The target was RegX3, an OmpR-family two-component response regulator from Flavobacterium.

Target sequence: MNTIPNLLIIENDTMTSDILSIILEREKFNLTIAKDGNEAISLVQKKPFDLILIAILIPPRSGLEVINYLSKNYPNIPIVALSNLADEEKTVEEAFQLGVSDFIAKPFNPNELLLRIKRLLKK

Starting minibinder: NEEEIIEKIAELKEIWKTLVKYAKKYPEAKKNGGSEEAIKKIRKKIRILLEAYLEVMEELEELIEEEN

Modelled complex:
């Protein structure tokens, strides 16, 4: 007996958020989309989330700052970073040091995305 | 049966290959000032391919479940 997981997607690009919605809605997840870091912070203060998907590159250069805030204030919520394969190794390493639970590269393979999310949602 | 499972795996690989091709076209079209209509066509193609991928994936899961 489990409640339906609530996932927060922090992504400025509508194509990316549309892709994530198509994949994740088939699995009966409740999805909330924030287009920037300020919206994301407001949303996490208003309601509980079970997992967060966040683009590293959110305008302005705030993805790492949002990750830092979330891991500090909501340490029990797994954070999955959405990255390009061309992202700098330094940026990826910095995100892991801030407490990101996993990385998923664009373009998203649906099977891989779902397996990684489901693994993190298991307790 | 095993042959059906192998066929579905091959189908997933082909859909994925095409999906990656269109996923690469989207940021290029936006960057090069592609028309709004061309961008919408790429988005629509990605959606169709993604839904097809998910459908084949579900069919494969059912086949594996039946084999067990």
């Amino acid at each position: 007996m489990n409640t339906i997981p609530n996932l927060l997607i922090i992504e400025n690009d509508t194509m990316t958020s549309d892709i994530l919605s198509i994949i994740l809605e088939r699995e009966k997840f409740n999805l909330t989309i924030a287009k920037d870091g300020n919206e994301a912070i407001s949303l996490v203060q208003k309601k509980p989330f079970d997992l967060i998907l966040i683009a590293i590159l959110i305008p302005p250069r705030s993805g790492l700052e949002v990750i830092n805030y979330l891991s500090k204030n909501y340490p029990n919520i797994p954070i999955v970073a959405l990255s390009n394969l061309a992202d700098e190794e330094k940026t990826v390493e910095e995100a892991f040091q801030l407490g990101v639970s996993d990385f998923i590269a664009k373009p998203f393979n649906p099977n891989e995305l779902l397996l990684r999310i489901k693994r993190l949602l298991k307790k | 049966n095993e042959e059906e499972i192998i066929e579905k795996i091959a189908e997933l690989k082909e859909i994925w290959k095409t999906l990656v091709k269109y996923a690469k076209k989207y940021p290029e079209a936006k960057k090069n000032g592609g028309s709004e209509e061309a961008i919408k066509k790429i988005r629509k193609k990605i959606r169709i391919l993604l839904e097809a991928y998910l459908e084949v994936m579900e069919e494969l899961e059912e086949l594996i479940e039946e084999e067990n």

All structures and binding changes here were computed by a structure prediction model, not measured.

The first design was R43Y+Y53W, both in the binder's second helix. R43 had formed a salt bridge to target D18, a hydrogen bond to T14 and a contact with M15, while Y53 lay against target P110. The pair was flagged for a possible large loss of predicted affinity. The model could not place the binder reliably. Tyrosine cannot replace arginine's charge and tryptophan needs more room, so either could have been responsible.

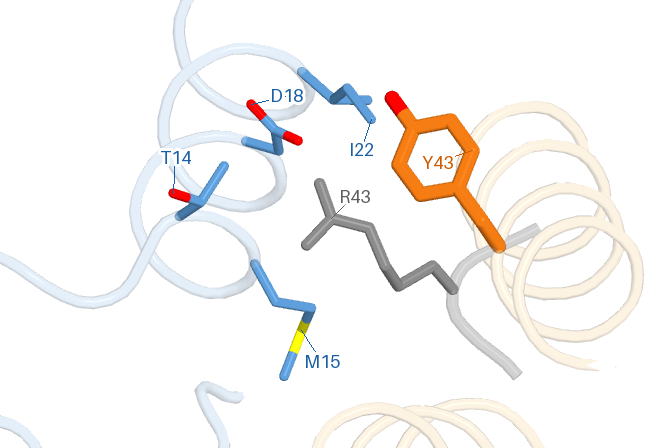
R43Y near target T14, M15, D18 and I22, with the old side chain gray, the new one orange and target residues blue. Dashes in these pictures mark polar contacts in a single prediction; only those that persist from model to model count as bonds in the text.

R47E+E55R swapped two charges on the same helix, where R47 had rested on target I22 and E55 grazed target R26. For this variant, predicted affinity fell relative to the baseline, still the starting design. No dependable complex emerged. Repulsion between the new arginine and target R26 was one plausible cause.

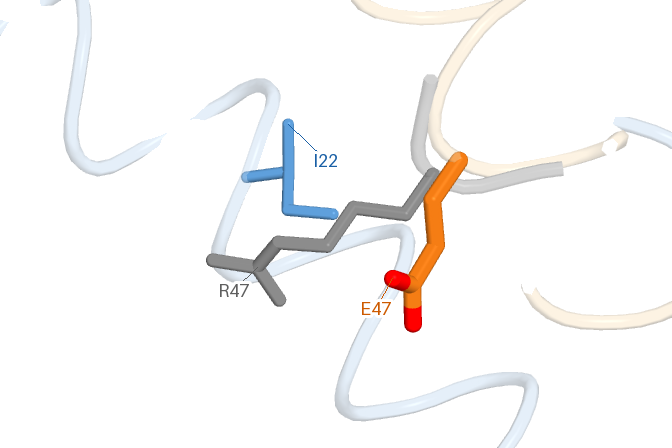
R47E beside target I22.

Y26D+R43M+I46K+M57Q reached across both helices. Binder Y26, R43 and I46 had all touched target M15, with I46 also on I19 and R43 paired with D18; M57 met target N111. In silico, the set lowered affinity sharply. The binding mode became uncertain, perhaps because it put charges against a hydrophobic patch while removing a salt bridge.

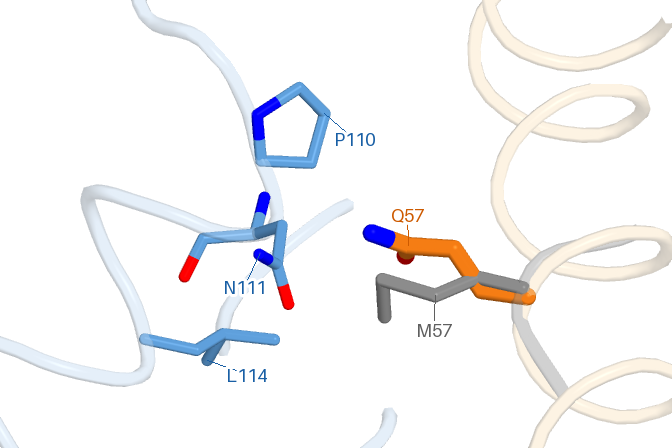
M57Q laid onto the earlier pose, with target P110, N111 and L114.

Next came E51Q+Y53A+L54F+E58D. Binder E51 had brushed target I22, Y53 covered P110, L54 sat among I22, R26 and P110, and E58 paired with R26. With these replacements, the modelled hold on the target loosened greatly. No reliable placement was found. Losing the ring at 53 or crowding position 54 might have mattered, but neither was tested alone.

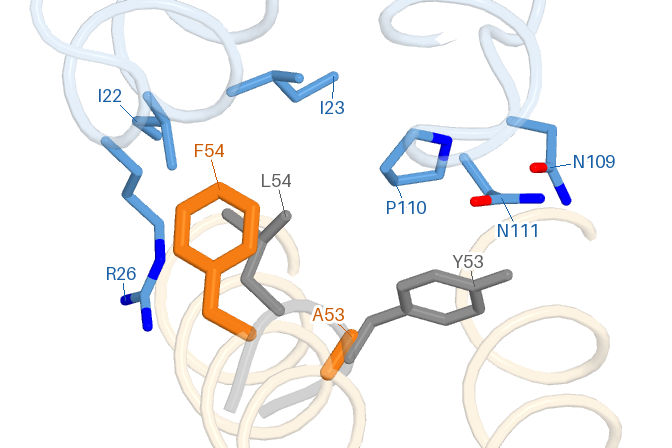
L54F and Y53A laid onto the earlier pose, with target I22, I23, R26 and N109 to N111.

A23N+R47N altered a first-helix alanine that touched target P107 and the arginine lying on target I22. The flag here was a possible steep drop in predicted affinity. The model settled on no trustworthy arrangement. Asparagine is short, polar and a poor helix former, so it probably suited these nonpolar contacts badly.

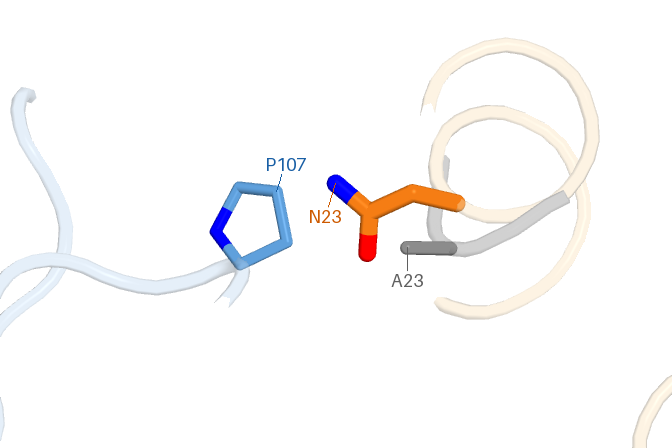
A23N laid onto the earlier pose, next to target P107.

E55D shortened the acid that had only just reached target R26. For this variant, computed affinity rose, and it became the baseline. D55 formed a salt bridge with R26, although binder R43 lost its hydrogen bond to target T14. Since the charge was unchanged, the shorter side chain probably positioned the carboxylate better.

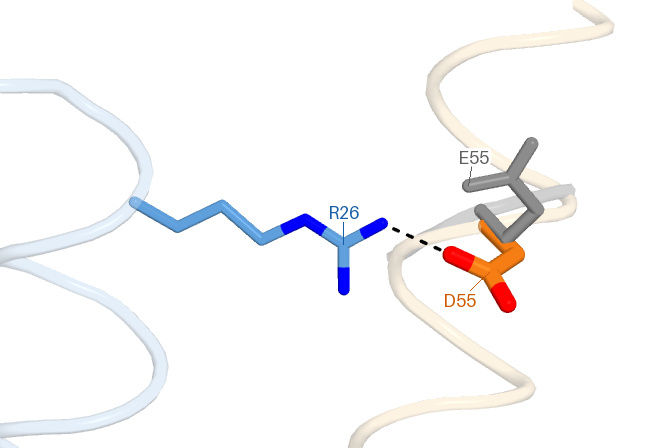
E55D and target R26.

K30R replaced a first-helix lysine with no persistent target contact. In silico, it left affinity about the same, and it was not kept. The arginine also failed to engage the target steadily, which likely explained the indifference.

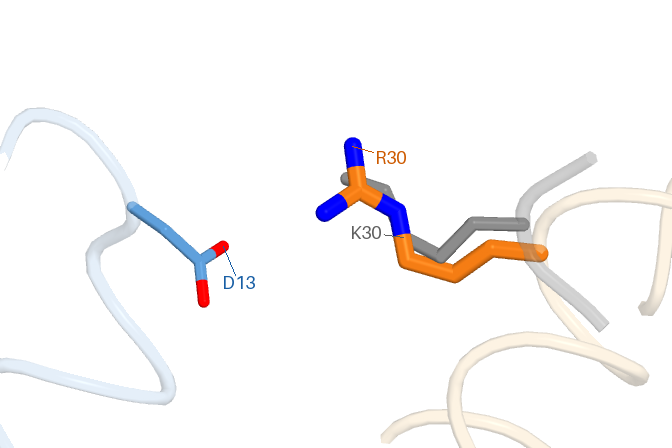
K30R, shown with target D13.

W16Y changed the first-helix tryptophan that spread over target P107, F108, N109 and P110. With it, the predicted hold was essentially unchanged, and W16 stayed. Tyrosine kept F108 and N109, left P110 and hydrogen-bonded to the P107 backbone. Elsewhere, binder E51 paired with target R26, Y53 reached N111 and M57 reached L114. These gains may have merely offset the smaller ring.

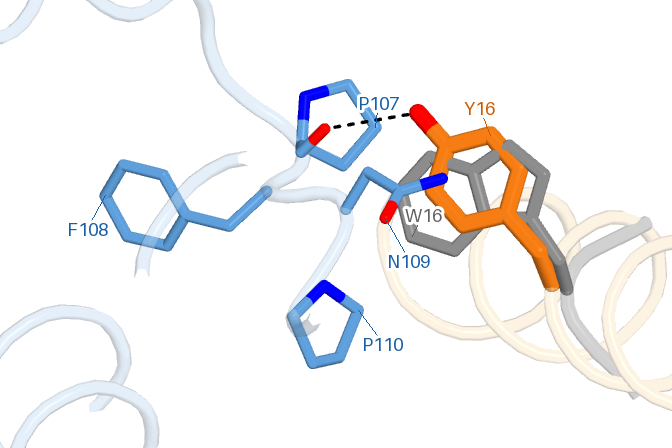
W16Y against target P107, F108, N109 and P110.

D55K+M57Y replaced the acid paired with target R26 and the methionine on target N111. It drew a flag for a possible large loss of predicted affinity. The complex could not be modelled with confidence. As with E55R, a positive charge at 55 probably opposed R26, though the bulky tyrosine could also have interfered.

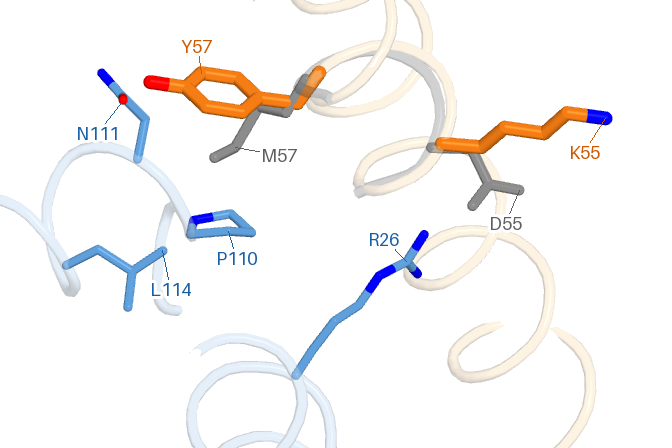
M57Y and D55K laid onto the earlier pose, with target R26, P110, N111 and L114.

A23I+L50Y enlarged two binder residues: A23 had touched target P107, and L50 lay on target I19, I22 and I23. For this variant, predicted affinity climbed, making it the new baseline. Binder I23 stayed on P107. Y50 kept target I19 and I23, traded I22 for P110 and hydrogen-bonded to the F108 backbone, while binder L54 picked up P110. Fuller packing and the added bond may both have helped.

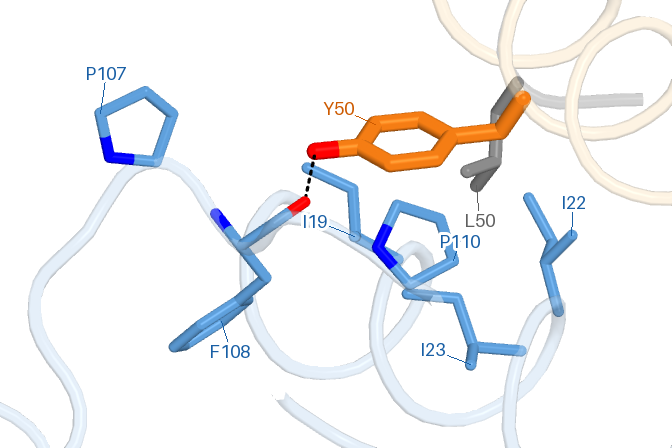
L50Y among target I19, I22, I23, P107, F108 and P110.

I46N+R47K changed neighbors on the second helix, where I46 had covered target M15 and I19, and R47 touched I22. In silico, affinity dropped far below the baseline. N46 kept only M15, while K47 contacted D18 and I22. New contacts from binder Y26 to target D13 and from R43 to T14 did not compensate. Losing hydrophobic cover over I19 seemed the likelier cause.

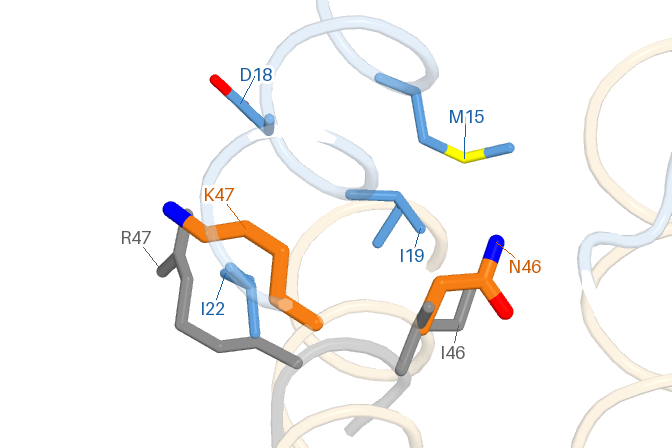
R47K and I46N near target M15, D18, I19 and I22.

Y50T+D55M replaced the tyrosine spanning target I19, I23, F108 and P110, and the aspartate paired with target R26. With both, the computed hold weakened greatly. T50 touched target I22 and I23, and M55 only skimmed R26. Binder V20 gained target P107 and binder I23 gained M15 and I19, while R43 left M15 and L54 left P110. Either the lost salt bridge or the lost ring could have been costly.

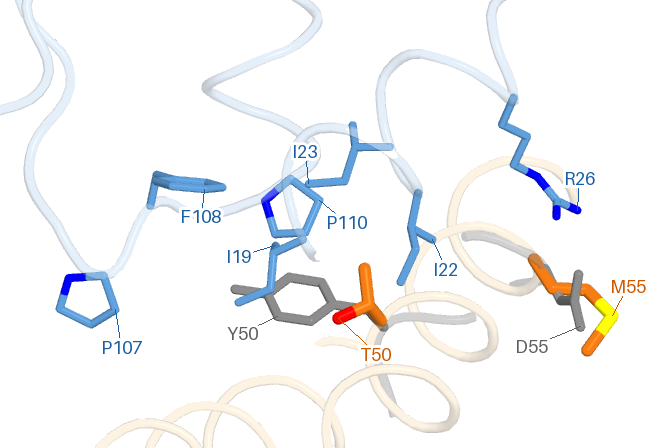
Y50T and D55M with target I19, I22, I23, R26, P107, F108 and P110.

Y26L+L54I altered the binder tyrosine on target M15 and the leucine nestled among target I22, I23, R26 and P110. This was flagged for a possible severe loss of predicted affinity. No credible binding mode remained. Both replacements were hydrophobic, so shape probably mattered: leucine has less reach than tyrosine, and isoleucine branches closer to the backbone than leucine.

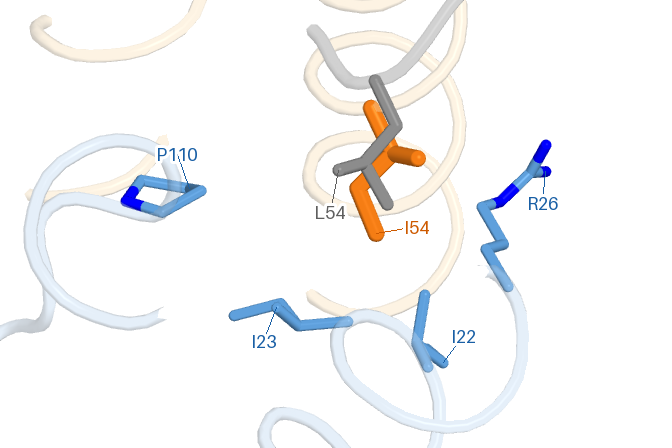
L54I amid target I22, I23, R26 and P110.

In G34S+R47K+Y50T+M57L, G34 was a binder loop residue with no lasting target contact. R47 had touched target I22, Y50 had spanned I19, I23, F108 and P110, and M57 had met P110 and N111. For this variant, predicted affinity rose, and all four entered the baseline. S34 made no steady contact, K47 lay on D18 and I22, T50 on target I22 and I23, and L57 on N111. The surrounding contacts shifted just as with Y50T+D55M, including binder I23 spreading onto target M15 and I19. The contacts did not single out a cause for the gain, but R47K and Y50T were evidently tolerable here, casting suspicion on their earlier partners, I46N and D55M.

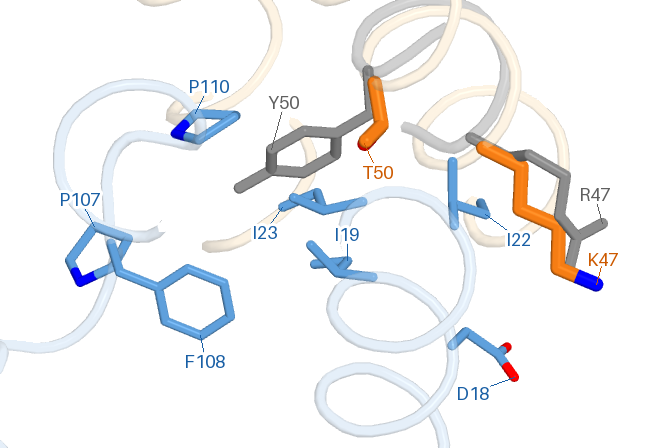
Y50T and R47K with target D18, I19, I22, I23, P107, F108 and P110.

K47M+E51W replaced the lysine on target D18 and I22, and a glutamate that touched I22 and made a backbone hydrogen bond with target R26. In silico, affinity barely moved, so neither was kept. M47 added target I19 and W51 lay across I22 and R26, but the hydrogen bond disappeared and binder I23 left target M15. Gains and losses may have cancelled.

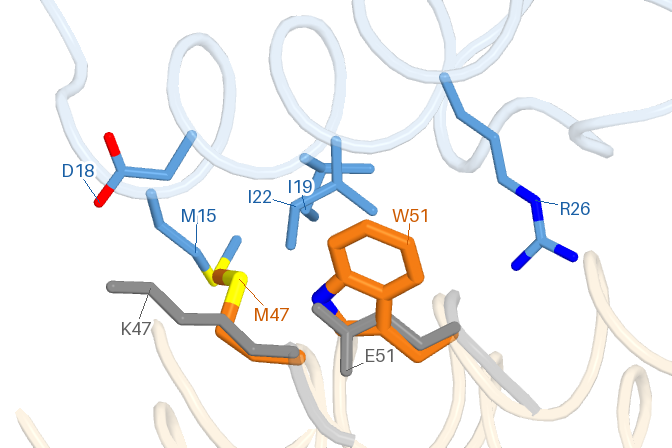
K47M and E51W near target M15, D18, I19, I22 and R26.

W16F+E51R changed the tryptophan on target P107 through P110 and that same glutamate by target I22 and R26. With this pair, the predicted hold tightened, and both were kept. F16 retained F108, N109 and P110 but not P107, and R51 touched only I22. Both residues had fewer partners than before, so the contacts did not explain the improvement.

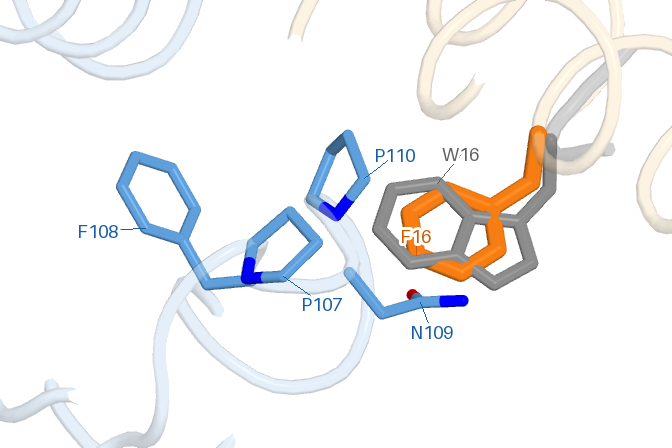
W16F against target P107, F108, N109 and P110.

That design was the best overall, with a confidently modelled interface and far better predicted binding than the start. It carried W16F+A23I+G34S+R47K+L50T+E51R+E55D+M57L.

Final sequence: NEEEIIEKIAELKEIFKTLVKYIKKYPEAKKNGSSEEAIKKIRKKIKILTRAYLDVLEELEELIEEEN

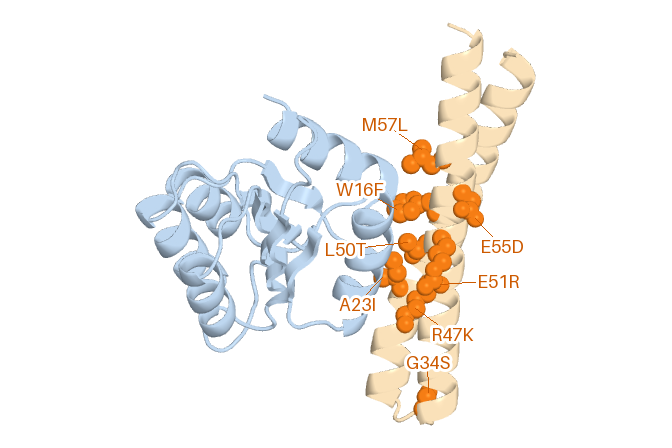
The final complex, with the target pale blue, the binder pale orange and side chains that differ from the start as orange spheres.

Overall, the predictions favored nonpolar cover for target M15, I19, I22 and I23, supplied by binder I23, Y26, I46 and L54. Position 50 accepted leucine, tyrosine or threonine, depending on context. Along target P107 to N111, they favored an aromatic at binder 16, with phenylalanine in the best design, backed by V20, I23, Y53 and L57. They also favored complementary charges: binder R43 and K47 for target D18, although methionine was tolerated at 47, and binder D55 and E58 for target R26. Aspartate at 55 was the only gain traced to a single replacement.

The predictions disfavored designs that removed the acid at 55, put polar residues at 23 or 46, or replaced Y26, R43, Y53 or L54. Those replacements always came in combination, so each warning remains an inference.